Biochemist: The target is an archaeal DUF167 domain-containing protein: MRLKIKIHPSSSQEKILKISECEFEVWIKEKPIDGKANDSLEKFLKNYFKSKVKVIHGFTSRNKIVEVED
The starting nanobody, numbered sequentially along its chain: QVQLVESGGGLVQAGDSLRLSCAASGRTSSDAIMGWFRQALGKEREFVAVILLRDDTTYYTDSVKGRFTISRDNAKNTVYLQMNSLKPEDTAVYYCAREDDGNTKVDVLKGDMDYWGQGTQVTVSS

Computed backbone of the complex, before any changes:
């Protein structure tokens, strides 16, 4: 399942906003250093979905596509 | 700790426009989310529009896209809903809602918001 994610790095908190079944906004505390932000995002979403999550598009962008294993 | 006061509702005819206002009192956060929900008689409350105060990103439910616009005036702590081309099915009580930084999970479809206004009636006659 593929999801559209917009990240907000350097946030005061970690938060997920569900807009629809496939659109989310995610706040992470890490700075927008791409490797660390993507790793944090994947870990956060793994806990939220209880499934493996991988960024597949937008590695250096705040607008990402992730794949969630069913 | 946060109070929300809606205004601008009323009785209008189909095709008319209305502008709703939501004045927030209390502390604001750069990561806060504000939005509008509505509840028609006999129906569940539904999401209408949200604005993310950090960067003014907006989202709308499909039935209002292209007709409604959410915006804000940060200097007045006020969020607006401009409603154009109103239809009888837009008839509802409209609620302003706010989510602050304390919640880690927010589902807009479920209305997971921290603060709610009392609502303002919008009635659109055919």
């Amino acid at each position: 399942m593929r999801l559209k994610i917009k990240i907000h790095p350097s946030s005061s908190q970690e938060k997920i906003l569900k807009i629809s079944e496939c659109e989310f906004e995610v706040w992470i505390k890490e700075k927008p250093i791409d490797g660390k932000a993507n790793d944090s995002l994947e870990k956060f979403l793994k806990n939220y979905f209880k499934s493996k999550v991988k960024v597949i598009h937008g590695f250096t962008s705040r607008n990402k596509i992730v794949e969630v294993e069913d | 700790q946060v109070q929300l006061v809606e205004s601008g509702g009323g009785l209008v005819q189909a095709g008319d426009s209305l502008r709703l206002s939501c004045a927030a009192s209390g502390r604001t956060s750069s990561d806060a989310i504000m939005g509008w929900f509505r509840q028609a008689l006999g129906k569940e409350r539904e999401f209408v529009a949200v604005i993310l105060l950090r960067d003014d990103t907006t989202y709308y439910t499909d039935s209002v896209k292209g007709r409604f616009t959410i915006s804000r005036d940060n200097a007045k702590n006020t969020v607006y809903l401009q409603m154009n081309s109103l239809k009888p099915e837009d008839t509802a009580v409209y609620y302003c809602a706010r989510e602050d930084d304390g919640n880690t999970k927010v589902d807009v479809l479920k209305g997971d918001m921290d603060y709610w206004g009392q609502g303002t009636q919008v009635t659109v006659s055919s």

Structural biologist: All structures and outcomes here are computed predictions, not measurements.

Biochemist: In the binder's CDR2, R54 rests against target H8 and hydrogen-bonds to the backbone of target P9. Is R54->S predicted to undermine what the starting design does well?

Structural biologist: No, it keeps pace. Serine only grazes H8, so the arginine's contacts seem dispensable. The start remains the running best.

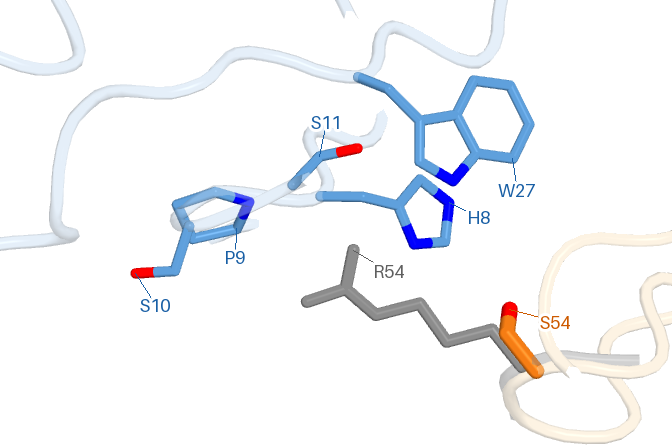
R54->S near target H8 and P9, with the old side chain gray, the new one orange and target residues blue. Here and below, any dashes link polar atoms that lie close in one sampled model; some don't hold up in repeat predictions, and the text doesn't count them.

Biochemist: Binder D31 in CDR1 hydrogen-bonds to target S11 and S12. In CDR3, E99 forms a salt bridge with target K15, which binder N103 brushes. Does D31->G/E99->Y/N103->D weaken predicted binding?

Structural biologist: Yes, and the mutant has no reliable placement. Removing the original polar partners may be responsible, but the substitutions can't be separated.

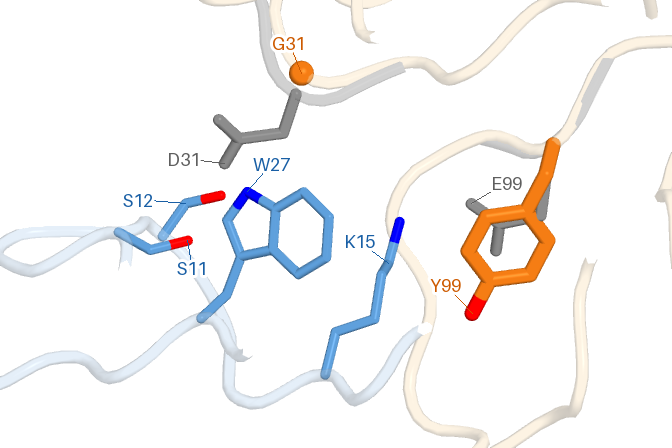
D31->G/E99->Y overlaid on the earlier pose, near target S11, S12 and K15.

Biochemist: Binder D55 in CDR2 makes a salt bridge with target K6. Say whether D55->S raises predicted binding.

Structural biologist: It doesn't; it is flat. Serine hardly reaches K6, suggesting that the bridge contributes little. D55 stays.

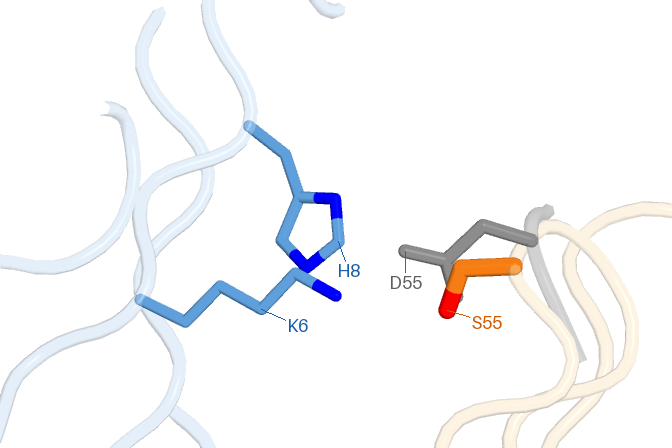
D55->S beside target K6 and H8.

Biochemist: Besides D31 with its serine partners, the binder has CDR3's G102 skimming target Q13, and V108 lying against target L17 and pairing backbones with K18. Is D31->N/G102->Y/V108->E predicted to bind weaker than the running best, or stronger?

Structural biologist: Weaker, most likely, with no dependable pose. A charge beside nonpolar L17 could be costly, as could bulk replacing glycine, but neither is isolated.

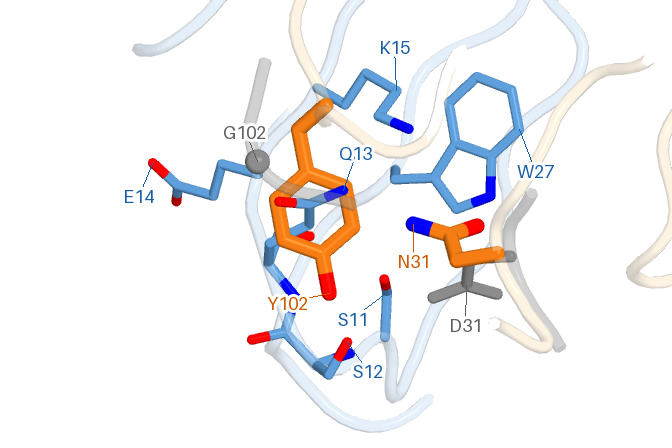
D31->N/G102->Y overlaid on the earlier pose, near target S11, S12 and Q13.

Biochemist: Binder Y59 in CDR2 sits against target I19 and E25, hydrogen-bonding to the latter. Is Y59->R bad news for predicted binding?

Structural biologist: No, good news: predicted binding rises, and this becomes the running best. Arginine keeps the I19 contact and forms a salt bridge with E25, so its long stem and charged tip probably suit these neighbors. Binder V108 also reaches I19 and binder N103 gains a backbone hydrogen bond to target K15, while binder L52 leaves target L17.

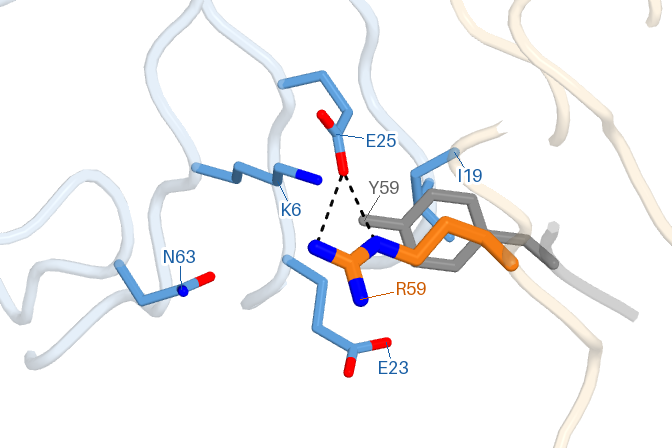
Y59->R beside target I19 and E25.

Biochemist: Binder R59 now holds I19 and E25, while K105 in CDR3 leans on target I16 and Y48. Is R59->K/K105->W predicted to be worse at binding than the running best?

Structural biologist: Yes, far worse in the prediction, which finds no convincing pose. Lysine may not reproduce arginine's geometry, or tryptophan may be too large.

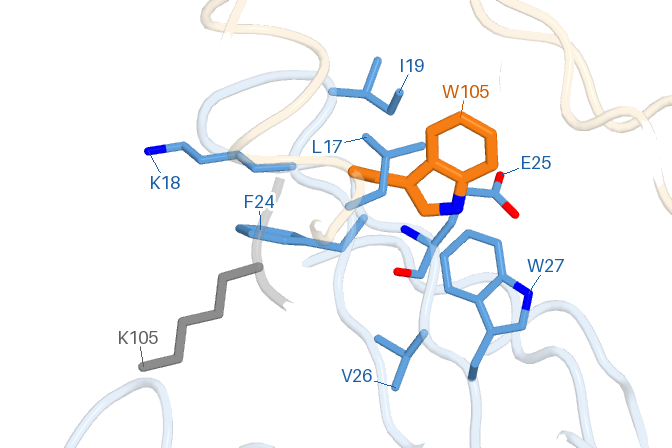
K105->W overlaid on the earlier pose, with target L17, K18 and I19.

Biochemist: Binder T104 in CDR3 pairs its backbone with target I16. Does T104->L undermine the running best?

Structural biologist: Yes, predicted binding falls sharply and the pose becomes uncertain. Leucine could make the same backbone bond, so perhaps the loop needs threonine's compact, polar side chain to hold its shape.

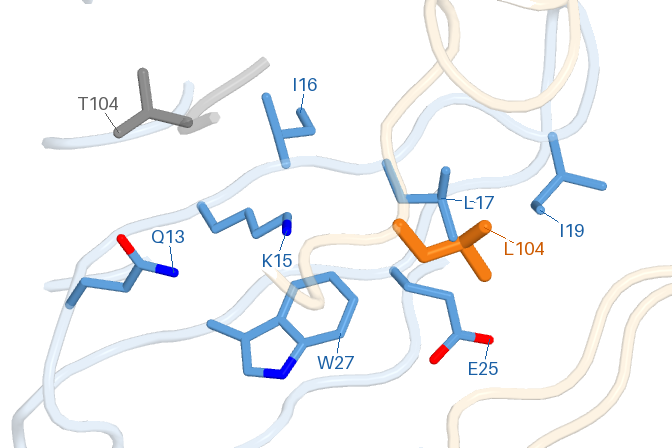
T104->L overlaid on the earlier pose, with target Q13, K15 and I16.

Biochemist: Binder E99 bridges to K15, and K105 touches I16 and Y48. Neighboring V106 contacts target L17 and pairs backbones with I16 and K18. Does E99->H/K105->Y/V106->I weaken predicted binding?

Structural biologist: Yes, it does. Tyrosine adds target F44 and isoleucine adds K15, but histidine scarcely meets K15. Binder D31 gains hydrogen bonds, while N103 loses its bond and binder L109 leaves target S20. The lost salt bridge may outweigh the added packing, though no substitution is isolated.

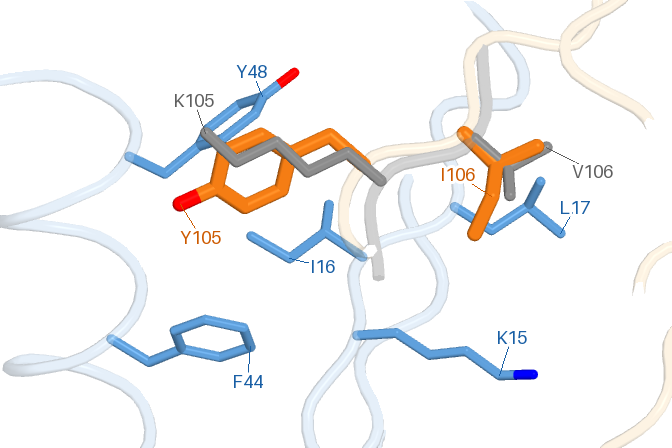
K105->Y/V106->I among target K15, I16, L17, F44 and Y48.

Biochemist: Binder L52 in CDR2 lies against target E25 and W27, and V106 runs along target I16 to K18. Say whether L52->I/V106->I raises predicted binding.

Structural biologist: It does, and both substitutions enter the running best. I52 adds target H8, and I106 adds K15 while keeping the backbone pairing. Binder I33 reaches W27, although N103 loses its hydrogen bond. These modest changes in nonpolar shape probably improve the fit, but they share the credit.

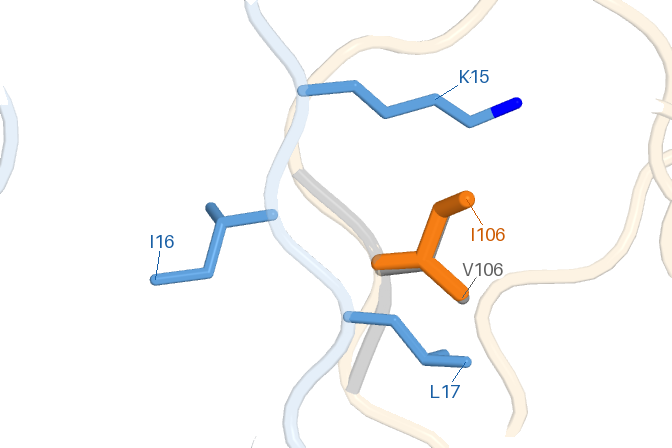
V106->I beside target K15, I16 and L17.

Biochemist: Back to binder T104 and its backbone bond with target I16. Is T104->P expected to bind weaker than the running best, or stronger?

Structural biologist: Weaker, most likely. The I16 bond survives, but binder D101 loses its backbone hydrogen bond to target Q13. As with leucine, replacing threonine may disturb the surrounding loop.

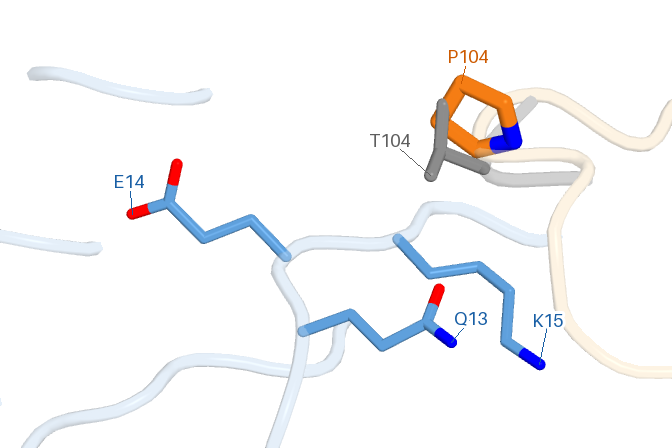
T104->P near target Q13, E14 and K15.

Biochemist: In this running best, binder E99 has no consistent target contact. Is E99->Y bad news?

Structural biologist: Yes, predicted binding suffers. Tyrosine settles against target K15 and binder T104 gains packing, but the binder's D101 and L109 release target Q13 and S20. A ring here may displace CDR3, which would also fit the histidine mutant.

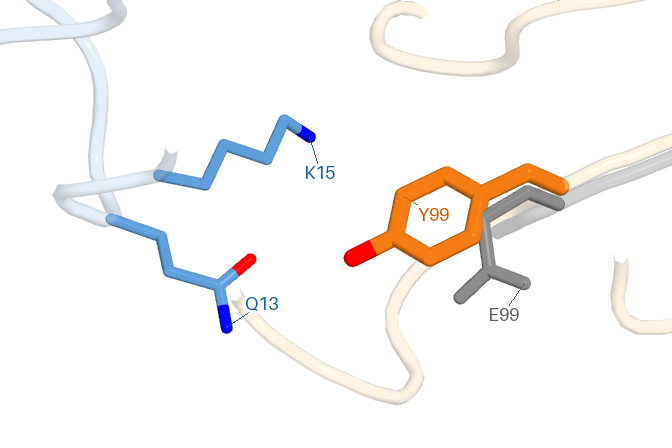
E99->Y beside target Q13 and K15.

Biochemist: In CDR1, binder D31 now only brushes target S11, S12, K15 and W27, and I33 rests on W27. Is D31->F/I33->P expected to be worse at binding than the running best?

Structural biologist: Yes, much worse by prediction, with no trustworthy placement. Phenylalanine may crowd a largely polar patch, or proline may distort the loop.

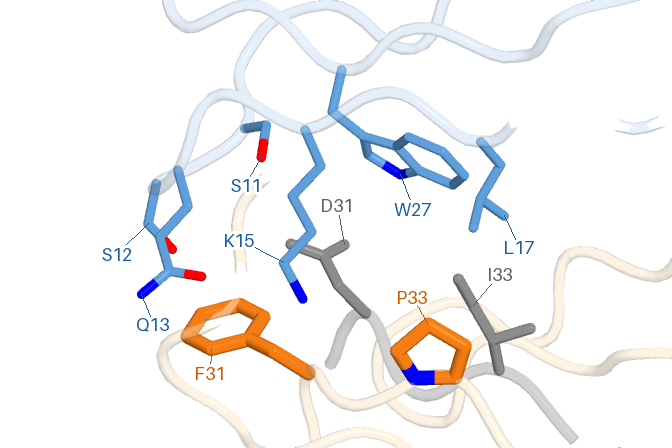
D31->F/I33->P near target S11, S12, K15 and W27.

Biochemist: Binder R59 still touches target I19 and bridges to E25. Does R59->Y undermine the running best?

Structural biologist: Yes, the predicted loss is large. Tyrosine contacts target I19, E23 and E25, but a neutral hydrogen bond replaces the salt bridge. Binder residues 31, 52 and 54 gain packing, while D101 and L109 lose their contacts. Both directions of this swap suggest that E25 favors arginine's charged tip.

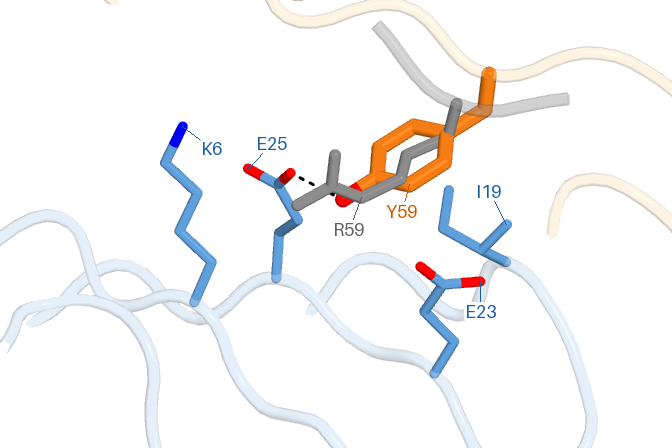
R59->Y beside target I19, E23 and E25.

Biochemist: Binder D31 and N103 each touch the target lightly, both near its K15. Does D31->F/N103->Y weaken predicted binding?

Structural biologist: Yes, severely, and no clear pose emerges. The rings may not fit there. Every mutant replacing D31 has fared worse, but always with other substitutions aboard.

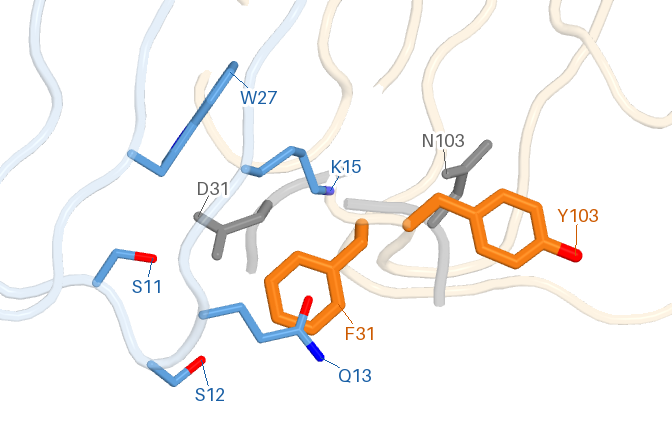
D31->F/N103->Y near target S11, S12, Q13 and K15.

Biochemist: Binder I106 and V108 pair with the target backbone at I16 and K18, with I106 against K15 and L17, and V108 against I19. Say whether I106->M/V108->D raises predicted binding.

Structural biologist: It doesn't; it lowers it greatly, leaving the placement unresolved. Both lose the beta branching that favors an extended strand, and aspartate puts charge by a nonpolar surface. Either could be responsible.

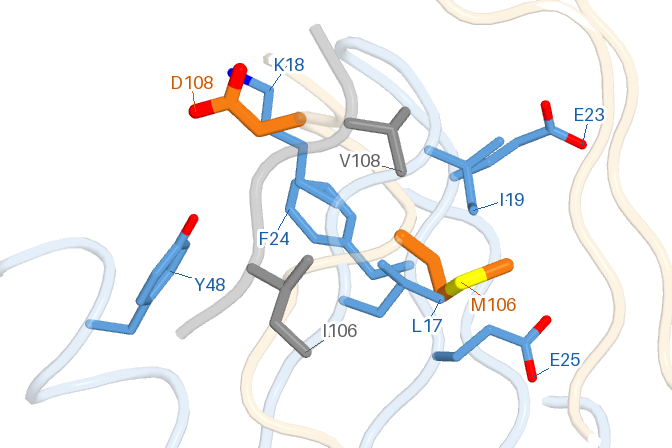
I106->M/V108->D overlaid on the earlier pose, with target L17, K18 and I19.

Biochemist: In CDR3, binder D101 makes a backbone hydrogen bond to target Q13, N103 grazes target K15, and D107 rests on target K18. Is D101->G/N103->R/D107->N predicted to bind weaker than the running best, or stronger?

Structural biologist: Stronger, most likely, so all three are kept. Their own contacts hardly change and don't explain the gain. In the binder framework, K65 gains a salt bridge with target E23, though D62 brings a like charge close. Binder I33 leaves target W27.

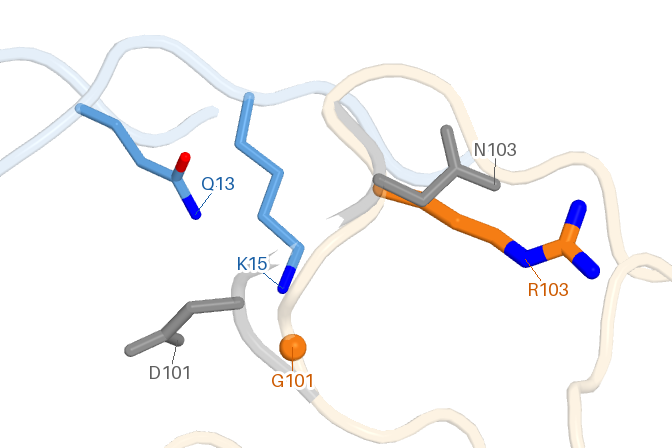
D101->G/N103->R near target Q13 and K15.

Biochemist: Which design is best overall?

Structural biologist: That one, carrying L52->I/Y59->R/D101->G/N103->R/V106->I/D107->N. It is predicted to bind far better than the start, with a confidently modelled interface: QVQLVESGGGLVQAGDSLRLSCAASGRTSSDAIMGWFRQALGKEREFVAVIILRDDTTRYTDSVKGRFTISRDNAKNTVYLQMNSLKPEDTAVYYCAREDGGRTKINVLKGDMDYWGQGTQVTVSS

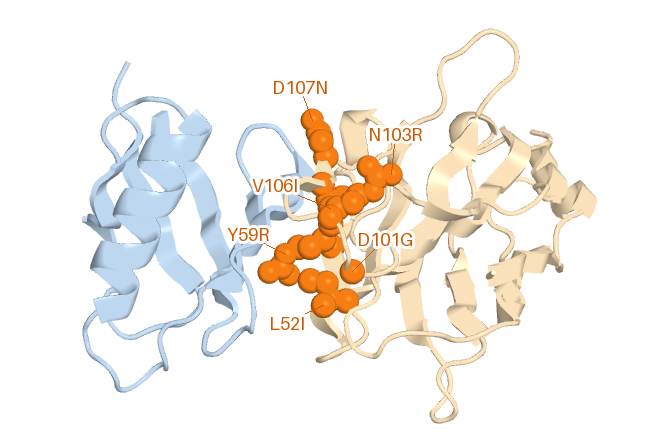
The whole final complex, with the target pale blue, the binder pale orange and side chains differing from the start as orange spheres.

Biochemist: What does this target want from a binder?

Structural biologist: The predictions favor a CDR3 that pairs like an extra strand with target I16 and K18, through binder positions 104, 106 and 108. They prefer threonine at 104, and branched nonpolar side chains at 106 and 108 to cover target L17 and I19. Binder K105 lies against target I16 and Y48, and E99 faces target K15.

In CDR2, the clearest preference is arginine at 59, spanning target I19 and E25. Isoleucine at 52 fits against target L17, E25 and W27, while 54 and 55 each tolerate serine.

The predictions argue against tyrosine at 59 or 99 and leucine or proline at 104. Acids at 108, rings at 105 and replacements for D31 also look risky, though they appear only in combinations.